# Tuning a minibinder against a Nocardia NTF2 family protein

The starting design is a 63-residue minibinder with three helices. It lays its third helix and C-terminal tail against the strands and loops of its target, a nuclear transport factor 2 family protein from Nocardia vinacea. Every structure and every effect on binding described here is computed, not measured.

Target sequence: MKSDSKVLDADRARRAAMVGADIGVLEQLLADDLVLVHASARVDTKETLLSAIKSGAVNYLSIDTSDESCRYLGDNVAVLSGVSAVSAEVDGSVLALTNRFVIAWHRTEKGWQAVHWQSTGLRQKPR

Starting binder: SGEEKLSVPGLSKEDNEKAERMIRELAKKQGVDANDLIRVASRGPARNAEETYYLLRKVYFVA

In silico complex, binder last:
Amino acid sequence: MKSDSKVLDADRARRAAMVGADIGVLEQLLADDLVLVHASARVDTKETLLSAIKSGAVNYLSIDTSDESCRYLGDNVAVLSGVSAVSAEVDGSVLALTNRFVIAWHRTEKGWQAVHWQSTGLRQKPR
Amino acid sequence: SGEEKLSVPGLSKEDNEKAERMIRELAKKQGVDANDLIRVASRGPARNAEETYYLLRKVYFVA
């Protein structure tokens, strides 16, 4: 039986590593065959996501989650969902948004790794 | 095919042209395909070129 805190700890580490641009930690937390589907339908791989963070093309400033739900499918798959509030800098502007997200985590001998990640934007018009 | 043309619902021709220039410059800076950015930017309405550029960056790079 797995504790929910272990997957939530991995997701917390992922968020912190993205904010800190900690490529080494992200290399461990992201599966080599990761698929990330953005709200725009753009698809990132592990390599393109890490390249964007490493180069500063996107500079994550904060990533806070809420309304989390975690479903375990056996011992080695956890589906984490919730709401993510993201602030990031792109091309000189600080941008903020809220997504619903789903991340499938796979438990390996190296720990939990994100294998599939989908975001759906919560639309908000600027005032 | 060739170059996509920006067509944002509710934007004037002048604002579409202005936003498209900003988007193409961003694509060069970021090393990304300008046609991908333009397709994303054309999906939703915006009030002007500045809002188009803001929403595009938010949706494409952050979301």

The binder's Tyr54, Lys58, Phe61 and Val62 cover a hydrophobic patch formed by the target's Val86, Ala88, Val90, Leu95 and Leu97. Binder residues Leu26, Lys29 and Tyr53 gather around target Asp91, while binder Val59 and Tyr60 meet target Ser40 and Arg42. Each variant is made from the running best and compared with it.

## Y53K

What does a lysine do in place of binder Tyr53? Predicted affinity decreases with Y53K. The tyrosine hydrogen-bonds to target Asp91, and although lysine could in principle pair with that acid, this variant cannot be placed reliably on the target. Tyrosine stays.

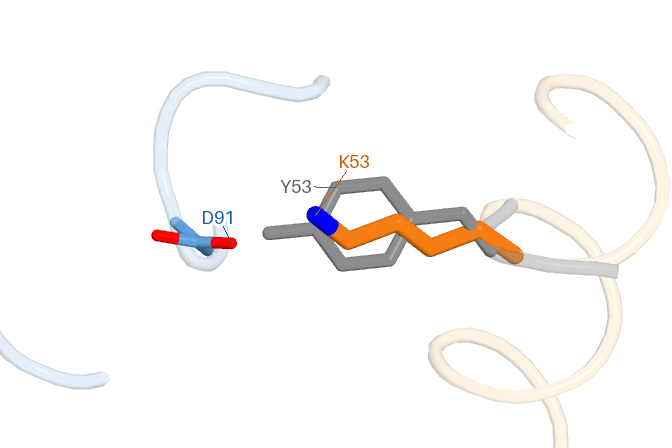
Y53K beside target Asp91, with the old side chain in gray, the new one in orange and the target in blue. The close-ups each come from a single predicted structure, whose polar contacts are dashed; the discussion ignores those that don't recur across predictions.

## E51K

How does reversing the charge of binder Glu51 play out? E51K decreases predicted affinity and is dropped. The glutamate has no persistent partner on the target, and the variant's binding mode is uncertain, so contacts do not explain the result. Repulsion from nearby target Lys125 is one possibility.

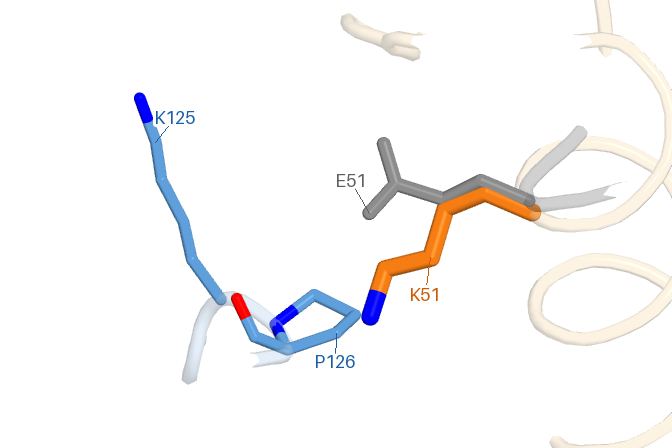
E51K overlaid on the earlier design's pose, with target Lys125 and Pro126.

## R57M and V59E

What happens when the third helix takes R57M and V59E together? Predicted affinity increases, making this the running best. Binder Arg57 hydrogen-bonds to target Ser93 and the backbone of Val90 and Asp91; methionine gives up those bonds and lies against Val90, Ser93 and Leu95, a largely nonpolar surface.

Where binder Val59 simply touches target Ser40, glutamate forms backbone hydrogen bonds with it and a salt bridge with target Arg123. Binder Tyr54 also gains a hydrogen bond to the backbone of target Ala96. Both mutations look chemically well matched, but their contributions cannot be separated.

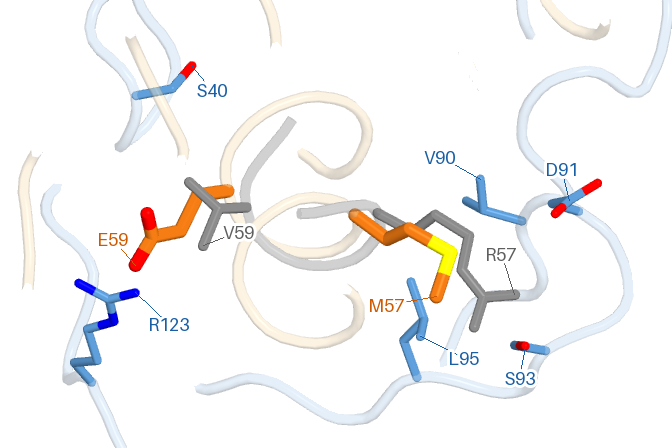
R57M and V59E with target Ser40, Val90, Asp91, Ser93, Leu95 and Arg123.

## E51F and L55F

What comes of adding two aromatic rings through E51F and L55F? Predicted affinity decreases sharply, and neither is kept. In the running best, binder Glu51 rests against target Pro126 and binder Leu55 against target Arg123. No dependable arrangement emerges for the variant, perhaps because bulky rings suit this charged edge poorly.

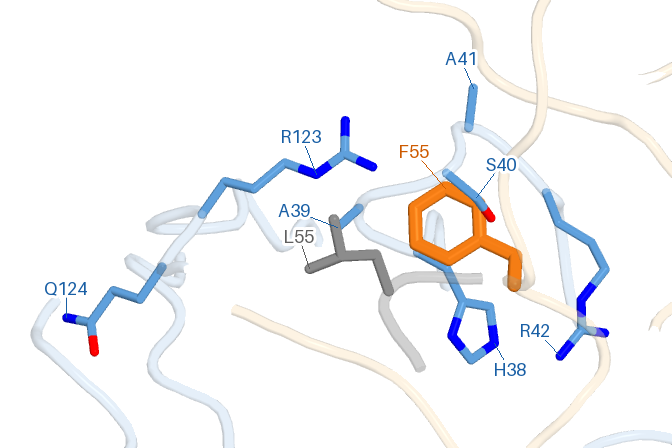
L55F overlaid on the earlier design's pose, near target His38 to Arg42, Arg123 and Gln124.

## V40L and A63I

Do the larger aliphatic side chains of V40L and A63I make a difference? Predicted affinity is essentially unchanged, so the running best stands. Binder Leu40 touches target Ser40 just as valine does. Binder Ile63 keeps alanine's packing against target Leu36 and Trp117 and adds His38 and Tyr60, but loses backbone hydrogen bonds to target Asn99 and Ser119. The gains and losses may cancel.

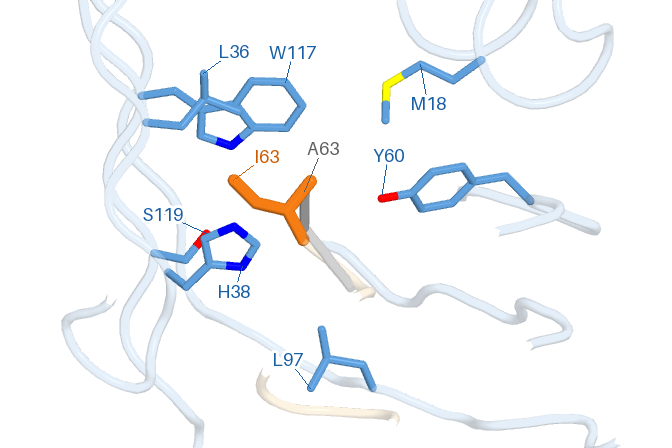
A63I among target Leu36, His38, Tyr60, Trp117 and Ser119.

## E51D

What if the acid at binder position 51 is one carbon shorter? With E51D, predicted affinity increases, and the mutation is carried forward. Aspartate only grazes target Pro126, and binder Tyr54 loses its bond to target Ala96, so the contacts offer no clear explanation. Taken with the lysine and phenylalanine variants, the result suggests a preference for a small, negative side chain here.

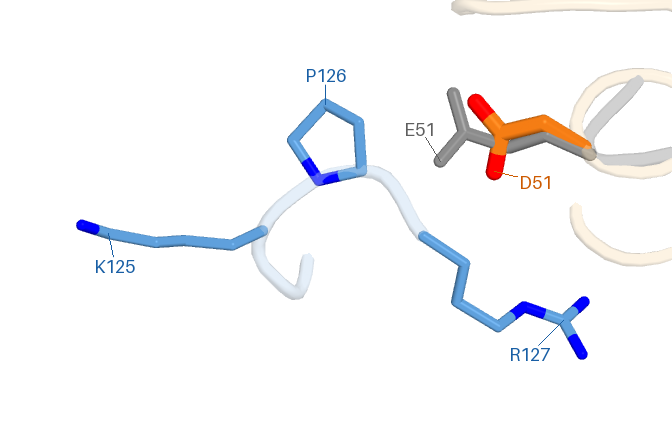
E51D near target Lys125, Pro126 and Arg127.

## S7Y

Does S7Y, in a binder loop away from the interface, matter? It decreases predicted affinity, so serine remains. Neither residue holds a contact with the target. Elsewhere, binder Glu59 and Tyr60 lose packing against target Ser40 while other contacts form, but how the mutation would cause this is unclear.

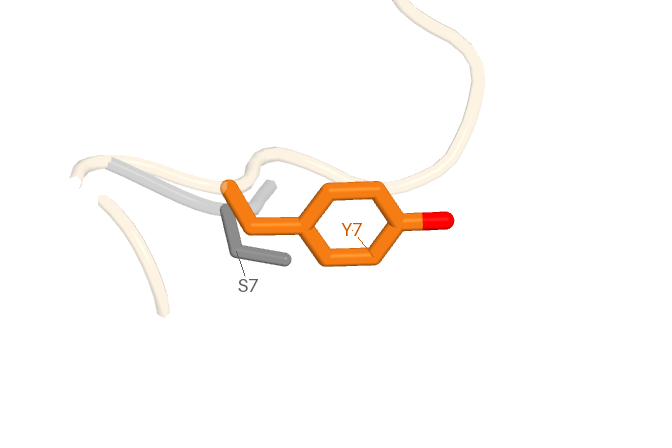
S7Y, with no target residue close enough to be drawn.

## Q30Y

How does a tyrosine fare at position 30 in the binder's first helix? Q30Y brings a decrease in predicted affinity and is set aside. Glutamine only brushes target Ala57, Val90 and Asp91, whereas tyrosine settles against Ala57 and Asp91. However, binder Glu59 loses a backbone hydrogen bond with target Ser40, and binder Leu55 parts from target Arg123. The local gain may come at the expense of fit elsewhere.

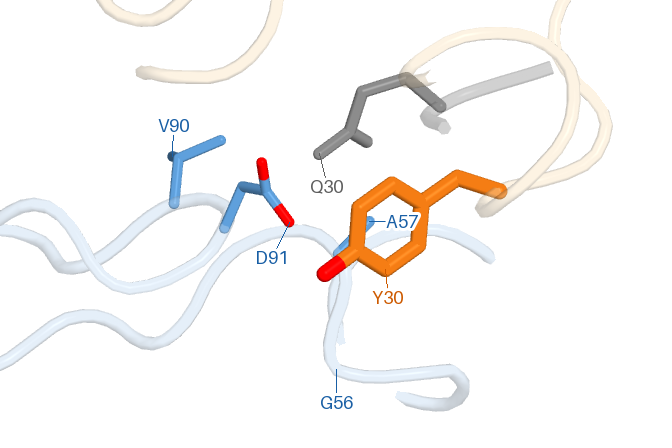
Q30Y with target Gly56, Ala57, Val90 and Asp91.

## E50V and Y60H

What follows from pairing E50V with Y60H in the third helix? Predicted affinity decreases, and both are discarded. Binder position 50 has no lasting target contact either way. Binder His60 retains the tyrosine's contacts with target Ser40 and Arg42 and even adds a hydrogen bond to Ser40. The contacts do not account for the loss, though valine's weak tendency to form helices could contribute.

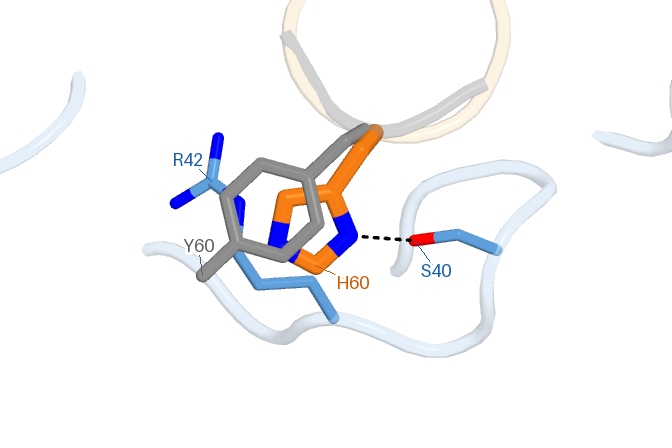
Y60H beside target Ser40 and Arg42.

## L26F

What does L26F do to the first helix's hold on the target? Predicted affinity decreases steeply, and leucine is retained. Binder Leu26 sits against target Asp91, while the phenylalanine variant has no trustworthy placement. The ring may be too large for the space between the binder and this target loop.

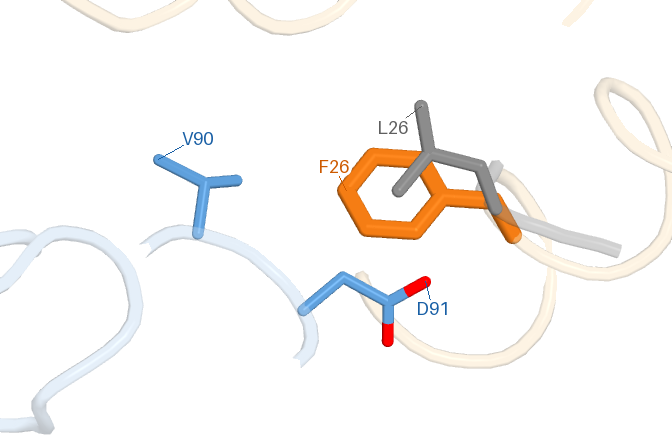
L26F near target Val90 and Asp91.

## Q30R and Y53K

How does the design respond to two new positive charges, Q30R and Y53K? Predicted affinity increases, and the pair joins the running best. Binder Arg30 turns glutamine's glancing contact into packing against target Ala57 and a hydrogen bond to its backbone. Binder Lys53 replaces tyrosine's hydrogen bond to target Asp91 with a salt bridge, and binder Tyr54 regains its bond to target Ala96.

Y53K alone lowers predicted affinity in the starting design. Its effect may depend on Arg30 or on the mutations adopted since, or Arg30 may simply outweigh its cost.

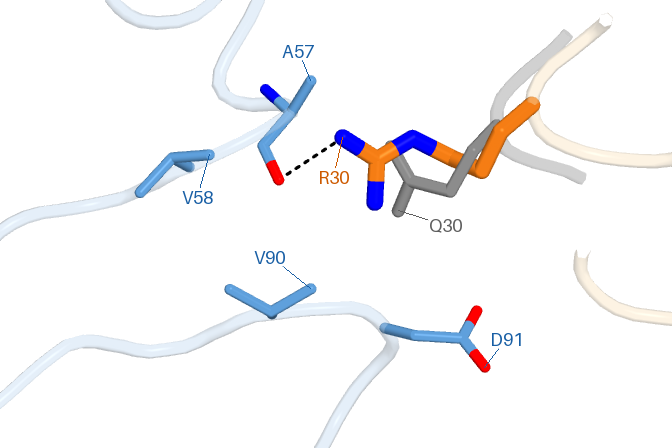
Q30R with target Ala57, Val58, Val90 and Asp91.

## K53R

Is arginine interchangeable with lysine at binder position 53? Predicted affinity decreases with K53R, so lysine stays. Both form a salt bridge with target Asp91, and binder Lys29 gains packing against that same acid. Nothing in these contacts explains the difference, but charge alone is evidently not the whole story.

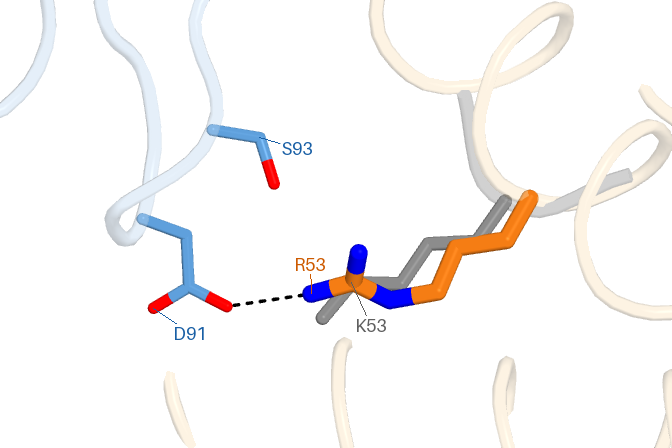
K53R beside target Asp91 and Ser93.

## E59M and F61M

What happens with two methionines in the third helix, E59M and F61M? The result is a large decrease in predicted affinity, and the pair is rejected. The variant's position on the target is unresolved. Methionine cannot reproduce binder Glu59's salt bridge with target Arg123, nor the flat ring that binder Phe61 sets against target Val90. Either loss could be responsible.

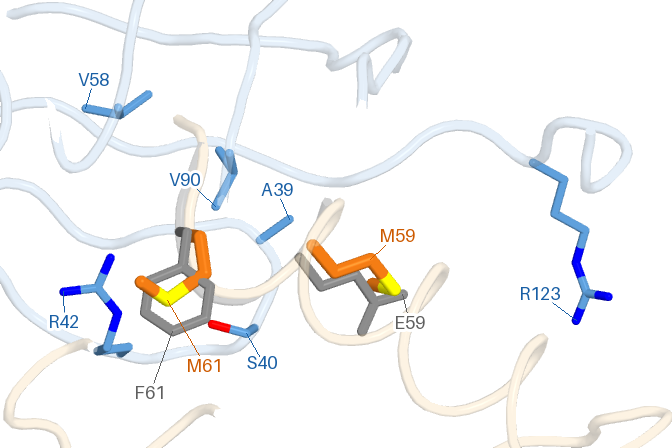
E59M and F61M with target Ala39, Ser40, Arg42, Val58, Val90 and Arg123.

## K29M and A63I

How does A63I behave alongside K29M? Predicted affinity decreases greatly, leaving the running best as it is. Binder Met29 still touches target Asp91 but lacks lysine's salt bridge. Binder Ile63 again adds packing against target His38 and Tyr60, while binder Val62 loses its contacts with both. Since A63I is tolerated alongside V40L, the missing salt bridge is the likelier cause, although no variant isolates it.

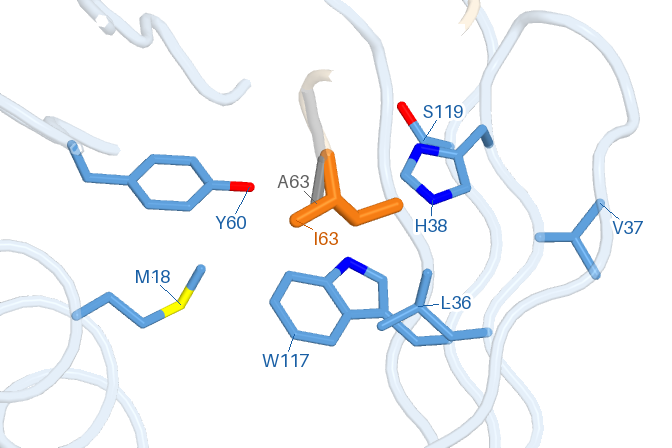
A63I with target Met18, Leu36, His38, Tyr60 and Trp117.

## L37A

What is the effect of trimming Leu37 in the binder's second helix? L37A increases predicted affinity and becomes part of the running best. Neither side chain steadily touches the target. Binder Arg30 even loses its hydrogen bond to target Ala57 and comes near the like-charged target Arg42. The contacts leave the gain unexplained; a shift in how the binder's helices fit together is one guess.

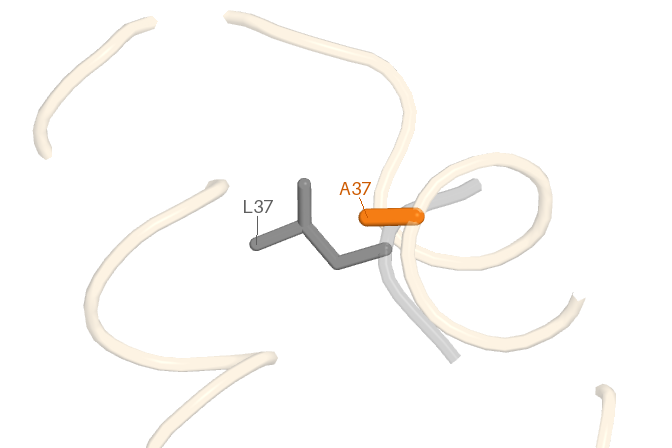
L37A, with no target residue near enough to show.

## R43S and V62I

What do R43S in the second helix and V62I in the tail do together? Predicted affinity decreases by a wide margin, and neither is adopted. Binder Ser43 loses arginine's faint contact with target Ser40. Binder Ile62 keeps valine's contacts with target Val86, Ala88 and Leu97 and reaches Val90 and Leu95 too, but neighboring Ala63 comes away from target Leu36. The extra bulk may displace the tail, though R43S could also be to blame.

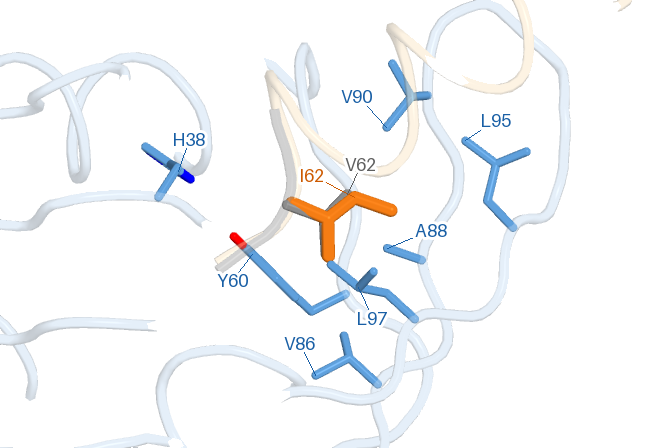
V62I among target His38, Val86, Ala88, Val90, Leu95 and Leu97.

## L55D and K58L

Where do L55D and K58L, both in the third helix, take the design? Predicted affinity decreases, so both are left out. Binder position 55 now has no regular target contact as either leucine or aspartate. Binder Leu58 lies against target Leu95 and Leu97 as lysine does, but its side chain cannot hydrogen-bond to the backbone of Ala96. That loss is a plausible cause, as is aspartate's poor fit in a helix.

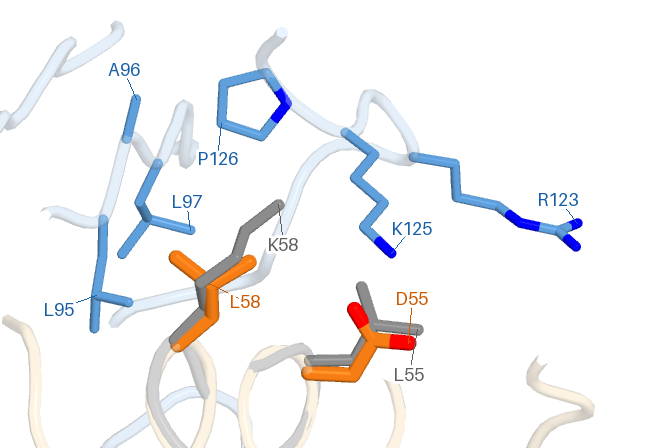
K58L and L55D with target Leu95, Ala96, Leu97, Arg123, Lys125 and Pro126.

## The resulting design

The best design overall is the L37A variant, which also carries Q30R, E51D, Y53K, R57M and V59E. Its predicted affinity is far higher than the starting design's, and its interface is modelled with confidence.

Final binder: SGEEKLSVPGLSKEDNEKAERMIRELAKKRGVDANDAIRVASRGPARNAEDTKYLLMKEYFVA

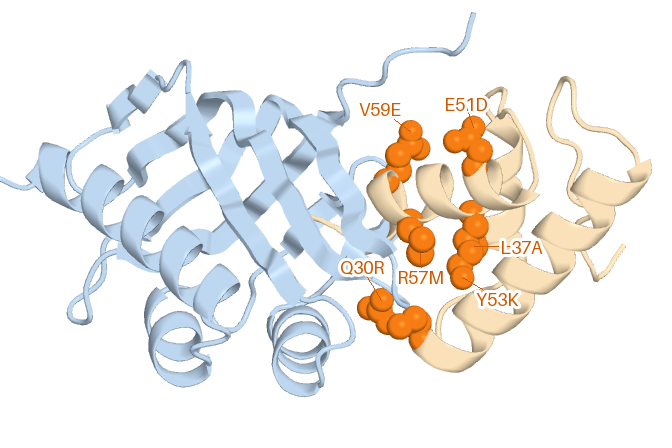
The whole final complex, with the target in pale blue, the binder in pale orange and side chains that differ from the start as orange spheres.

## What this target wants from a binder

The predictions favor a nonpolar center with matched charges around it. Binder Tyr54, Met57, Lys58, Phe61 and Val62 cover the target's hydrophobic strands from Val86 to Leu97, with Tyr54 and Lys58 also offering polar tips to the backbone of target Ala96. A small Ala63 tucks the binder's tail against target Leu36 and Trp117 while its backbone makes hydrogen bonds.

Around that center, the favored design sets Leu26 and two lysines, Lys29 and Lys53, against target Asp91, with Arg30 on target Ala57. Binder Glu59 links target Ser40 and Arg123, and binder Tyr60 rests on target Ser40 and Arg42. A short acid at binder position 51 and an alanine at 37 are also favored, despite little or no direct contact.

The predictions argue against aromatic residues at binder positions 7, 26 and 30, lysine at 51 and arginine at 53. They also disfavor the paired mutations that remove the charge at 29, 58 or 59, or add bulk at 55 or 62. Extra contacts alone are a poor guide here: several variants that gain packing in one place lose it in another, and their predicted affinity decreases.